A cysteine sits on a helix in the middle of this binding site, with leucines and isoleucines nearby and charged residues around the rim. The target is an antitoxin, or possibly one domain of it, from unclassified Candidatus Altiarchaeales, and the binder is a nanobody.

Target sequence: MTTASHYVFMDLEEMIKNGKYSKLHEISEKYSDRYNEDNELQTICDKIINSLATENQQELENIKKDLQQLINTRKMQTGGGSRLWFEDRR

Starting nanobody: QVQLQESGGGLVQPGGSLRLSCAASGLTEPPLFMGWFRQAPGKEREFVAMITWSGGSTDYADSVKGRFTISRDNGKNTVYLQMDSLKPEDTAVYYCAAREPGRPFSLRTGFYDSWGQGTQVTVSS

In silico complex, binder last:
Amino acid sequence: MTTASHYVFMDLEEMIKNGKYSKLHEISEKYSDRYNEDNELQTICDKIINSLATENQQELENIKKDLQQLINTRKMQTGGGSRLWFEDRR
Amino acid sequence: QVQLQESGGGLVQPGGSLRLSCAASGLTEPPLFMGWFRQAPGKEREFVAMITWSGGSTDYADSVKGRFTISRDNGKNTVYLQMDSLKPEDTAVYYCAAREPGRPFSLRTGFYDSWGQGTQVTVSS
Repeated sequence: MTTASHYVFMDLEEMIKNGKYSKLHEISEKYSDRYNEDNELQTICDKIINSLATENQQELENIKKDLQQLINTRKMQTGGGSRLWFEDRR
Repeated sequence: QVQLQESGGGLVQPGGSLRLSCAASGLTEPPLFMGWFRQAPGKEREFVAMITWSGGSTDYADSVKGRFTISRDNGKNTVYLQMDSLKPEDTAVYYCAAREPGRPFSLRTGFYDSWGQGTQVTVSS
């Protein structure tokens, strides 16, 4: 099972900070075959979808906090979390 | 099962306008958001525009900002794409896409879980 590196979550964080909904489609297409069993990635994406649909600002702030924690946790994981997959840092 | 039907495509000269429509049927609740994508020959499908249903917030690809306008009709579960100042590079099959409420996210299905069959837009002199 392959889990996403912190770079994937940084892309999500940038999307939310910049209000760039176009990135939603790009993220899923890039990662769908590699990280389809990464539950934390799927959970945070589900939260993002729901926050966009409700336009709930408190939930968006909570998502930003969750993303920062995921980034820090995944960055500290060094072994198989390297860039063996050609991850896009857009 | 949700079905999306695009209409309004066609042949138009550069500088012209077209209005695309996408009607969603089979929904028990309004979609969370809907959008438009396009695919030109030999290229990957690309995002064009999206609108959230509740708040009506919009986003556009940089290549269409100022020329295209997405809108919705809340009473009919329908979105529109007004395309003005059309250029040959806008030639593509345009697809409508939607996100249904109550469906868990999966990377396999992505953020848009329903897609139409597409409508051809051709901009040529």

All structures and binding effects here are model predictions, and experiments might show otherwise. Numbering runs sequentially along each chain and follows no antibody scheme. Mutations always belong to the binder, and the residues they touch belong to the target. Each design modifies the running best, initially the starting nanobody, and its mutations are kept only if it does better.

In CDR3, the binder's Arg99 packs against Ile49, and Phe111 against Leu24, Ser28, Cys45, Ile48 and Ile49. In the model, do R99L and F111L tighten or loosen the complex? They loosen it. Leu99 only grazes Ile49, while Leu111 meets Leu24, His25 and Ile49 but misses Cys45 and Ile48. Thinner packing may contribute, though the two mutations cannot be separated.

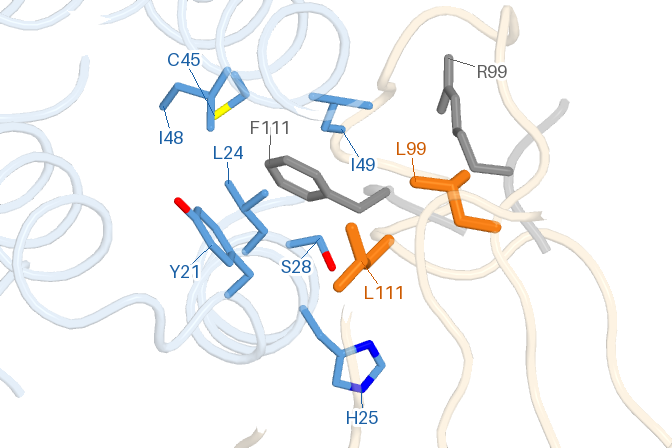
F111L and R99L near the target's Leu24, His25 and Ile49, with old side chains gray, new ones orange and target residues blue. In every panel, a dashed line is a polar contact in that particular model; a bond that most other predictions lack is treated as absent in the text.

In CDR2, Met50 has no steady partner and Gly55 brushes Glu55 of the target. In CDR3, Phe105 lies against Gln42, Cys45, Asp46 and Ile49, and Leu107 against Ser32, Tyr35 and Leu41. In what direction, if any, would M50D, G55S, F105V and L107F move predicted binding? Downward. Asp50 reaches Ser22, Val105 keeps Cys45 and Ile49, and Phe107 trades Ser32 and Tyr35 for Ser28 and Cys45. The binder's Asp59 loses its hydrogen bonds to the backbone of Tyr21 and Ser22, which may outweigh the new contacts.

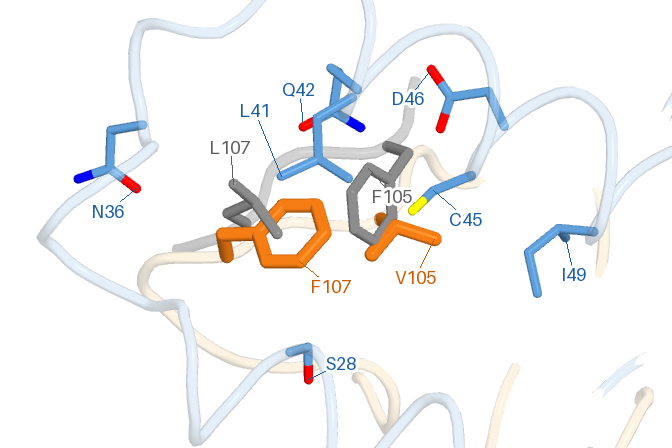
L107F and F105V near the target's Leu41, Cys45 and Ile49.

Phe111 covers the hydrophobic patch around Leu24, while its neighbor Tyr112 grazes His25. Is a colleague correct that F111M with Y112F is predicted to bind more poorly than the running best? No, modelled binding is stronger, and this becomes the running best. Met111 packs on Leu24 and His25, Phe112 still grazes His25, and the binder's Asp59 gains a salt bridge to Lys20. Flexible methionine may let the binder settle differently, but neither mutation is tested alone.

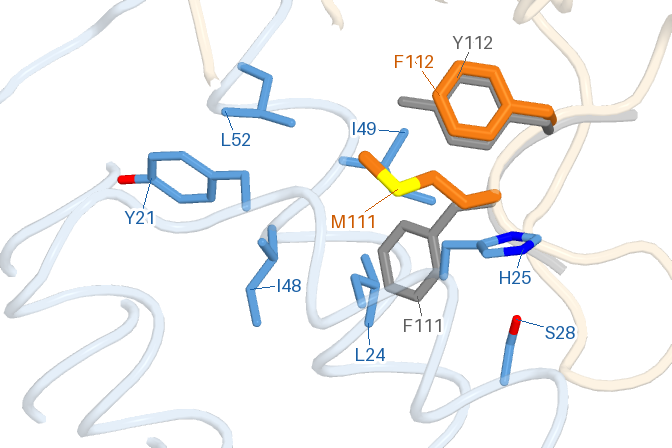
F111M and Y112F near the target's Leu24 and His25.

Ser54 in CDR2 skims Ala53. Leu107 now nestles among Ser28, Tyr31, Ser32, Tyr35 and Gln42, with a backbone hydrogen bond to Gln42. What verdict describes the predicted effect of S54K and L107I on binding? Decline. Lys54 makes only glancing contacts, and Ile107 touches Ser28, Ser32 and Leu41 without the tyrosines or the hydrogen bond. Branching closer to the backbone may suit this pocket poorly.

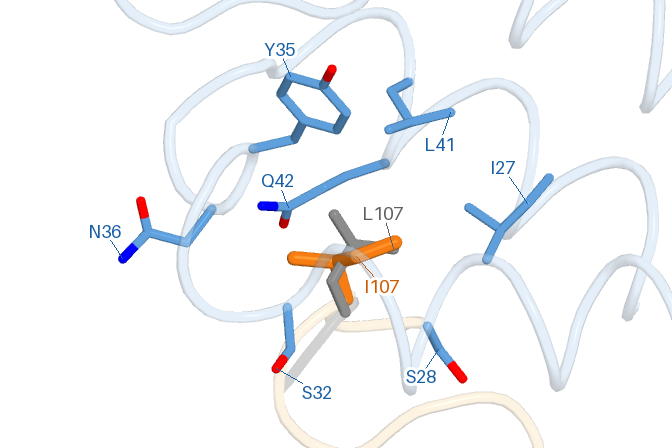
L107I near the target's Ser32, Tyr35 and Leu41.

In CDR3, Pro104 lightly touches Asp46, and Phe112 lightly touches His25. Do P104S and F112S leave predicted binding better or worse than the running best? Far worse. Ser104 still brushes Asp46, Ser112 has no steady partner, and the binder's Phe33 loses Leu52. Such small changes hardly explain the drop, so the old residues may help shape the loop.

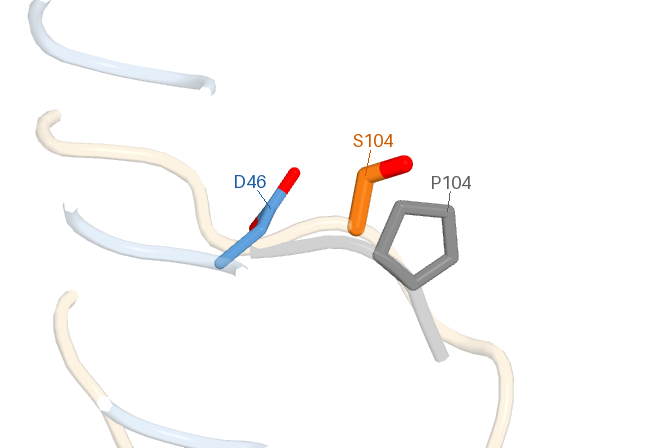
P104S beside the target's Asp46.

Phe33 in CDR1 rests on Ile49 and Leu52, and Ser57 in CDR2 hydrogen-bonds to Glu55. Do F33L and S57G tighten or loosen the modelled complex? Neither; it fares about the same, and the running best stays. Leu33 only skims Ile49 and Gly57 lets go, but the binder's Ser54 and Leu107 gain hydrogen bonds to Ala53 and Ser28, respectively, perhaps compensating.

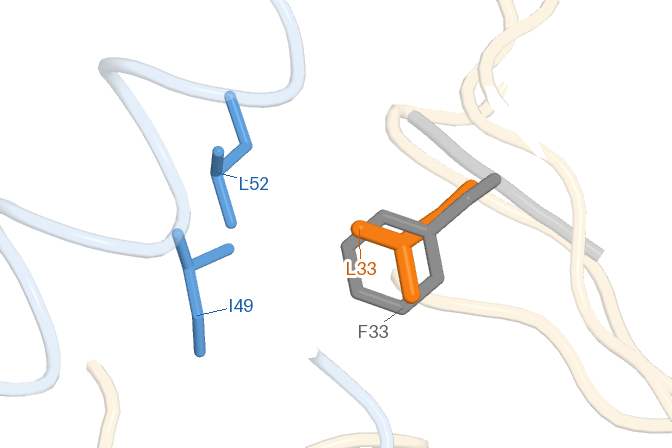
F33L near the target's Ile49 and Leu52.

Leu107 occupies the pocket by Ser32 and Tyr35, and nearby Gly110 grazes Ser28. Which way, if any, would L107Y and G110S move computed binding? Downward. Ser110 still grazes Ser28, but Tyr107 packs on Asn36 and Gln42 and loses the backbone hydrogen bond. Its ring is probably too bulky to sit where leucine does.

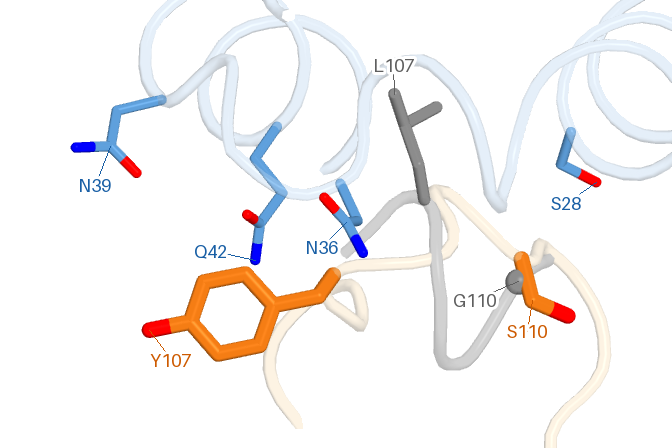
L107Y and G110S near the target's Ser28, Asn36 and Gln42, with the old binder laid onto the new pose.

Ser54, Pro104 and Phe112 brush Ala53, Asp46 and His25, respectively, while Met111 packs on Leu24 and His25. Is it true, as a colleague thinks, that S54V, P104F, M111L and F112Y together weaken predicted binding? Yes. Val54 changes little, yet Phe104 packs on Asp46, Leu111 adds Ile49 and Tyr112 presses on His25. The binder's framework Trp115 loses His25, but the contacts offer no clear explanation.

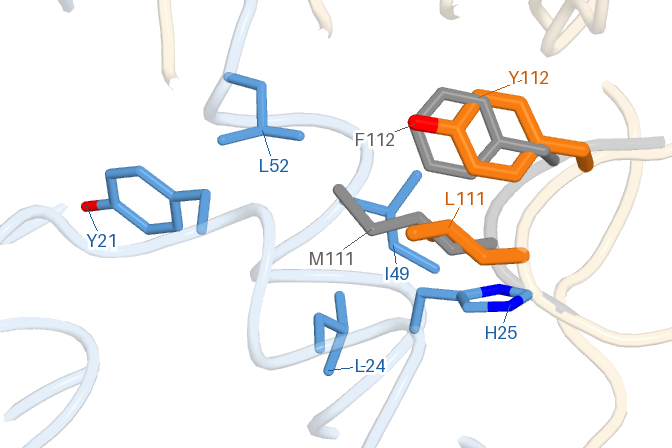
M111L and F112Y near the target's Leu24, His25 and Ile49.

Arg103 in CDR3 skims Asp46, and Leu107 fills its pocket beside Tyr35. What do R103T and L107G do to modelled binding? Weaken it. Thr103 has no steady contact, and Gly107 makes only a backbone hydrogen bond to Ser32. With no side chain, glycine leaves the pocket empty, the likeliest cost.

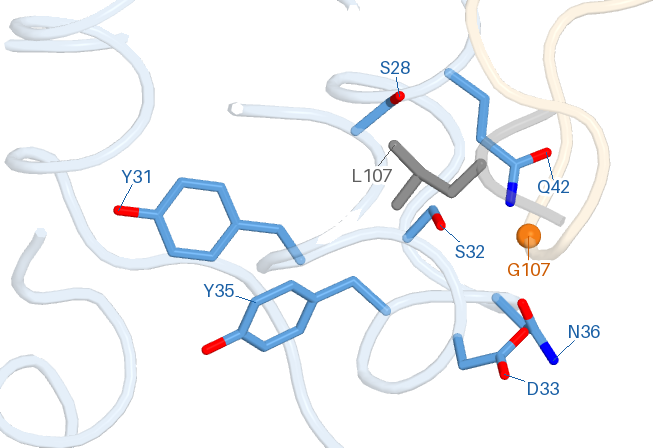
L107G near the target's Ser32, Tyr35 and Gln42.

Leu32 in CDR1 packs on Ala53, Gly55 and Arg99 brush Glu55 and Ile49, respectively, and Leu107 holds its pocket. Is predicted binding better or worse with L32F, G55Q, R99S and L107E? Worse. Phe32 adds Ile49 and Gln55 engages the target's Glu55, but Ser99 and Glu107 find no steady partners. A carboxylate is costly to bury, which may keep Glu107 out of the pocket.

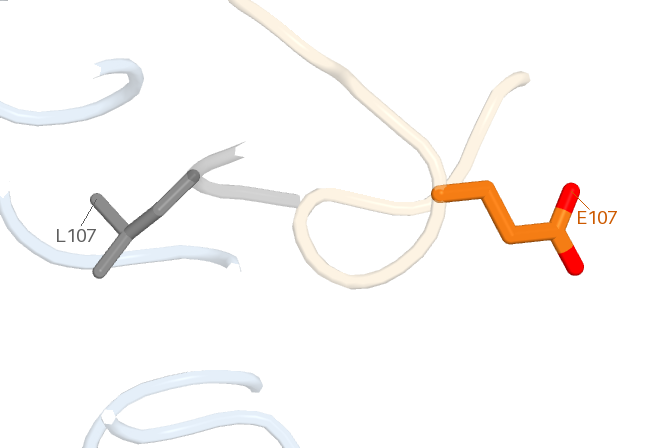
L107E, with the old binder laid onto the new pose and no target residue close enough to draw.

Phe33 contacts Ile49 and Leu52, Arg99 grazes Ile49, Leu107 sits by Tyr35, and Phe112 grazes His25. In the model, do F33Y, R99V, L107G and F112I tighten or loosen the complex? They loosen it greatly. No reliable binding arrangement emerges, so new contacts cannot be read. Emptying the pocket plausibly contributes, along with changes that may reshape the loops.

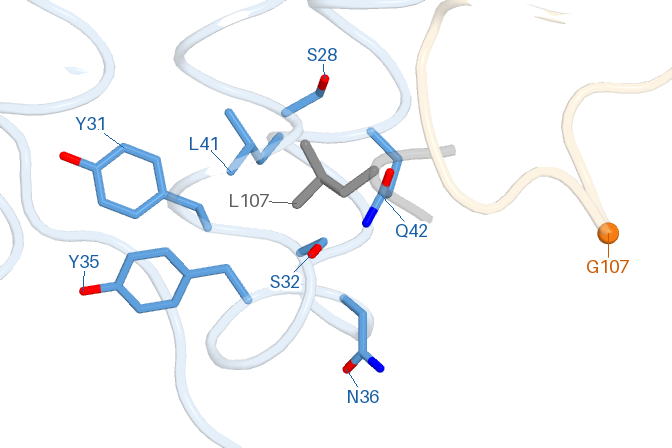
L107G near the target's Ser32, Tyr35 and Gln42, with the variant laid onto the earlier pose.

Arg99 brushes Ile49, while Phe105 spans Ser28, Cys45, Asp46 and Ile49 and bonds to Asp46 through its backbone. Where would R99Q and F105L move predicted binding? Sharply downward. The binder shifts, Gln99 loses touch, and Leu105 lands on Ile49 and Asn50 while Leu107 moves onto Cys45. The broad phenyl ring may be what holds CDR3 in register.

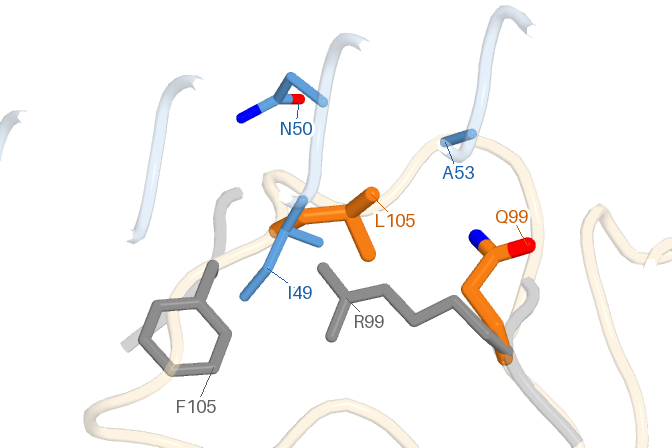
F105L and R99Q near the target's Ile49 and Asn50, with the old binder laid onto the new pose.

Asp59 in CDR2 pairs with Lys20 and hydrogen-bonds to Tyr21 and Ser22. Pro104, Gly110 and Phe112 skim Asp46, Ser28 and His25, respectively. Is a colleague correct to expect poorer binding from D59R, P104E, G110N and F112Q? Yes, far poorer in the model, which finds no dependable placement. Arg59 would bring positive charge toward Lys20 and Glu104 negative charge toward Asp46, so repulsion is a plausible cause.

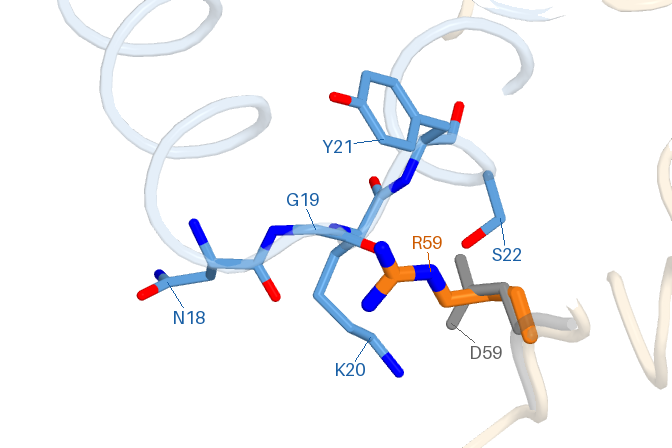
D59R near the target's Lys20, Tyr21 and Ser22, with the variant laid onto the earlier pose.

Ser57 hydrogen-bonds to Glu55, while Ser54, Pro104 and Ser106 brush Ala53, Asp46 and Gln42, respectively. What verdict describes the predicted effect of S54K, S57H, P104Y and S106H? Improvement, and all four carry forward in the running best. Lys54, His57 and His106 touch only lightly, but Tyr104 packs on Asp46 and hydrogen-bonds to Thr43. Its hydroxyl offers a bond that phenylalanine cannot, a possible reason for the gain, though no design isolates it.

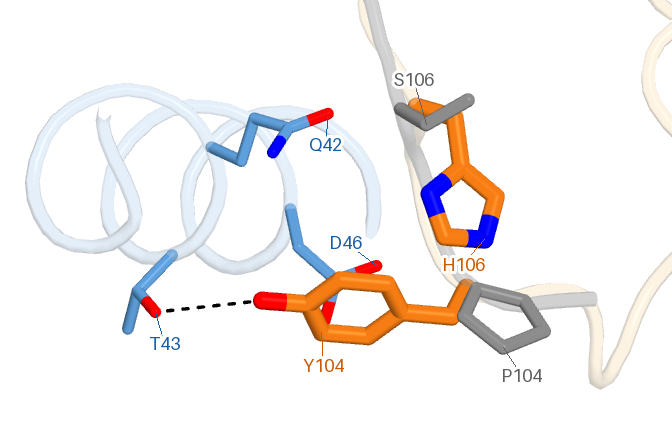
P104Y and S106H near the target's Gln42, Thr43 and Asp46.

Asp59 grips the stretch from Lys20 to Ser22, and Tyr104 engages Thr43 and Asp46. Do D59L and Y104R leave computed binding better or worse? Worse. Arg104 hydrogen-bonds to Asn39 and Thr43 but gives up packing on Asp46, and Leu59 merely rests on Tyr21. Leucine's side chain cannot accept hydrogen bonds, probably an important loss here.

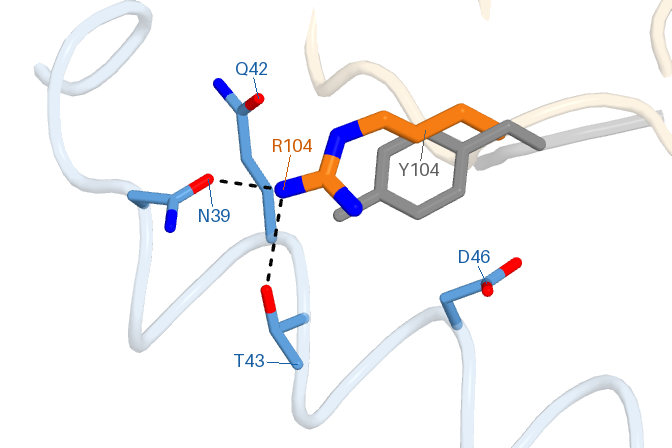
Y104R near the target's Asn39, Thr43 and Asp46.

The backbone of the binder's Gly55 now bonds to the target's Glu55. Asp59 holds Lys20 through Ser22, Tyr104 holds Thr43 and Asp46, and Gly110 skims Ser28. Do G55D, D59W, Y104F and G110R tighten or loosen the modelled complex? They loosen it greatly. Arg110 gains a salt bridge to Glu29, but Asp55 crowds a like charge, Trp59 trades polar bonds for packing on Tyr21 and Leu52, and Phe104 disengages. Several costs probably add up.

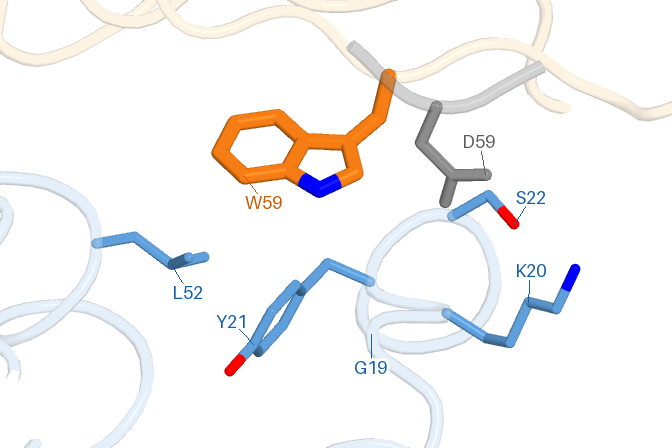
D59W near the target's Lys20, Tyr21, Ser22 and Leu52.

Gly56 brushes Glu55, Arg103 brushes Asp46, and Phe105 covers Cys45 and Ile49. Arg108 in CDR3 pairs with Asp33 and packs on Asn36. In what direction would G56Y, R103N, F105H and R108Y move predicted binding? Far downward. The binder repositions and Tyr56 engages Glu55, but Asn103 and His105 lack steady contacts and Tyr108 only grazes Gln42. Histidine may be too polar to replace phenylalanine on this surface.

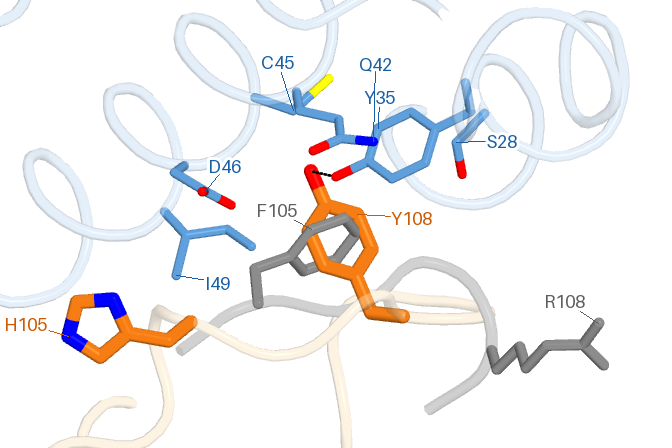
F105H and R108Y near the target's Gln42, Cys45 and Ile49, with the old binder laid onto the new pose.

Phe105 lies over Cys45, Leu107 sits by Tyr35, Gly110 skims Ser28, and Met111 packs on Tyr21, Leu24 and His25. Do F105G, L107G, G110R and M111V weaken predicted binding, as a colleague suspects? Yes, severely. Val111 still packs on Leu24 and His25 and adds Ile49, but both new glycines and Arg110 make only faint contact. Removing two large hydrophobic side chains probably hollows out the interface.

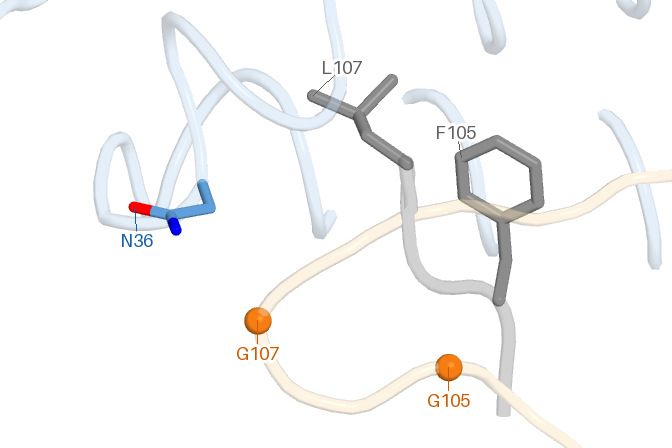
L107G and F105G with the target's Asn36, the old binder laid onto the new pose.

Asp59 pairs with Lys20 and bonds to Tyr21 and Ser22, while Arg108 pairs with Asp33 and touches Asn36. What is the predicted effect of D59E and R108Q? Improvement, giving a new running best. Glu59 keeps the hydrogen bonds and packs along Lys20, Tyr21 and Ser22, while the binder's Asp62 takes over the salt bridge to Lys20. Gln108 keeps Asn36 but gives up Asp33. Glutamate's extra reach may improve the fit, though the two mutations share the result.

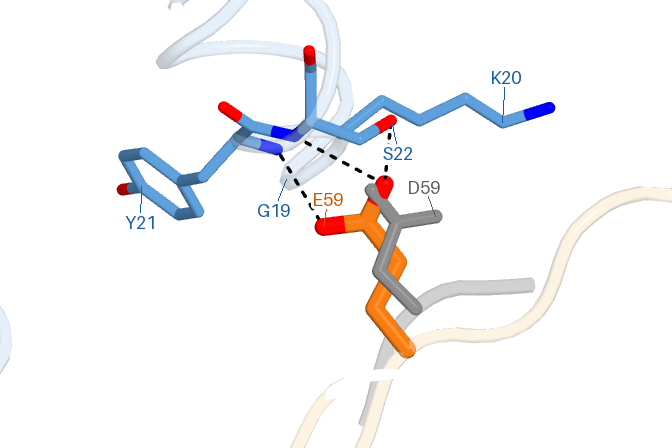
D59E near the target's Lys20, Tyr21 and Ser22.

This design is the best overall, predicted to bind far better than the start through a confidently modelled interface. It carries S54K, S57H, D59E, P104Y, S106H, R108Q, F111M and Y112F.

Final nanobody: QVQLQESGGGLVQPGGSLRLSCAASGLTEPPLFMGWFRQAPGKEREFVAMITWKGGHTEYADSVKGRFTISRDNGKNTVYLQMDSLKPEDTAVYYCAAREPGRYFHLQTGMFDSWGQGTQVTVSS

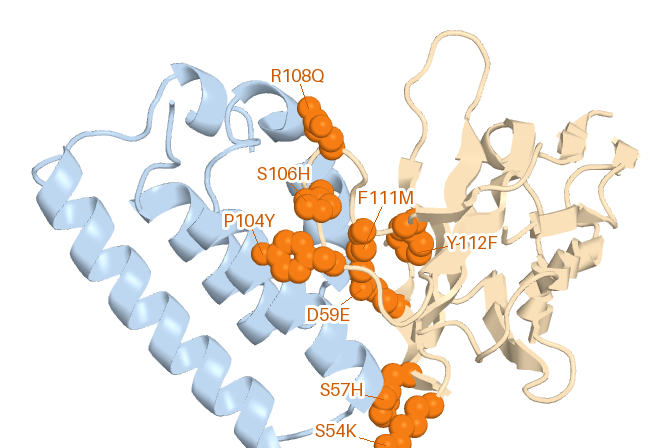
The whole final complex, with the target pale blue, the binder pale orange and side chains that differ from the start as orange spheres.

The predictions favor a hydrophobic CDR3 center held in place by polar contacts. Binder position 105 suits phenylalanine over the target's Cys45 and Ile49, and position 107 suits leucine by Ser32, Tyr35 and Leu41. Every design replacing either fares worse, although other mutations always come along. Methionine at 111 is favored against Leu24 and His25, supported by an aromatic residue at 112.

At the rim, the model favors a carboxylate at binder position 59, with glutamate in the best design, to accept hydrogen bonds from the target's Tyr21 and Ser22. It also favors tyrosine at 104 to reach Thr43 and Asp46. The changes to avoid are shrinking or adding polarity at 105 and 107, enlarging 107, putting a hydrophobic or positive side chain at 59, and placing acids beside the target's Asp46 or Glu55.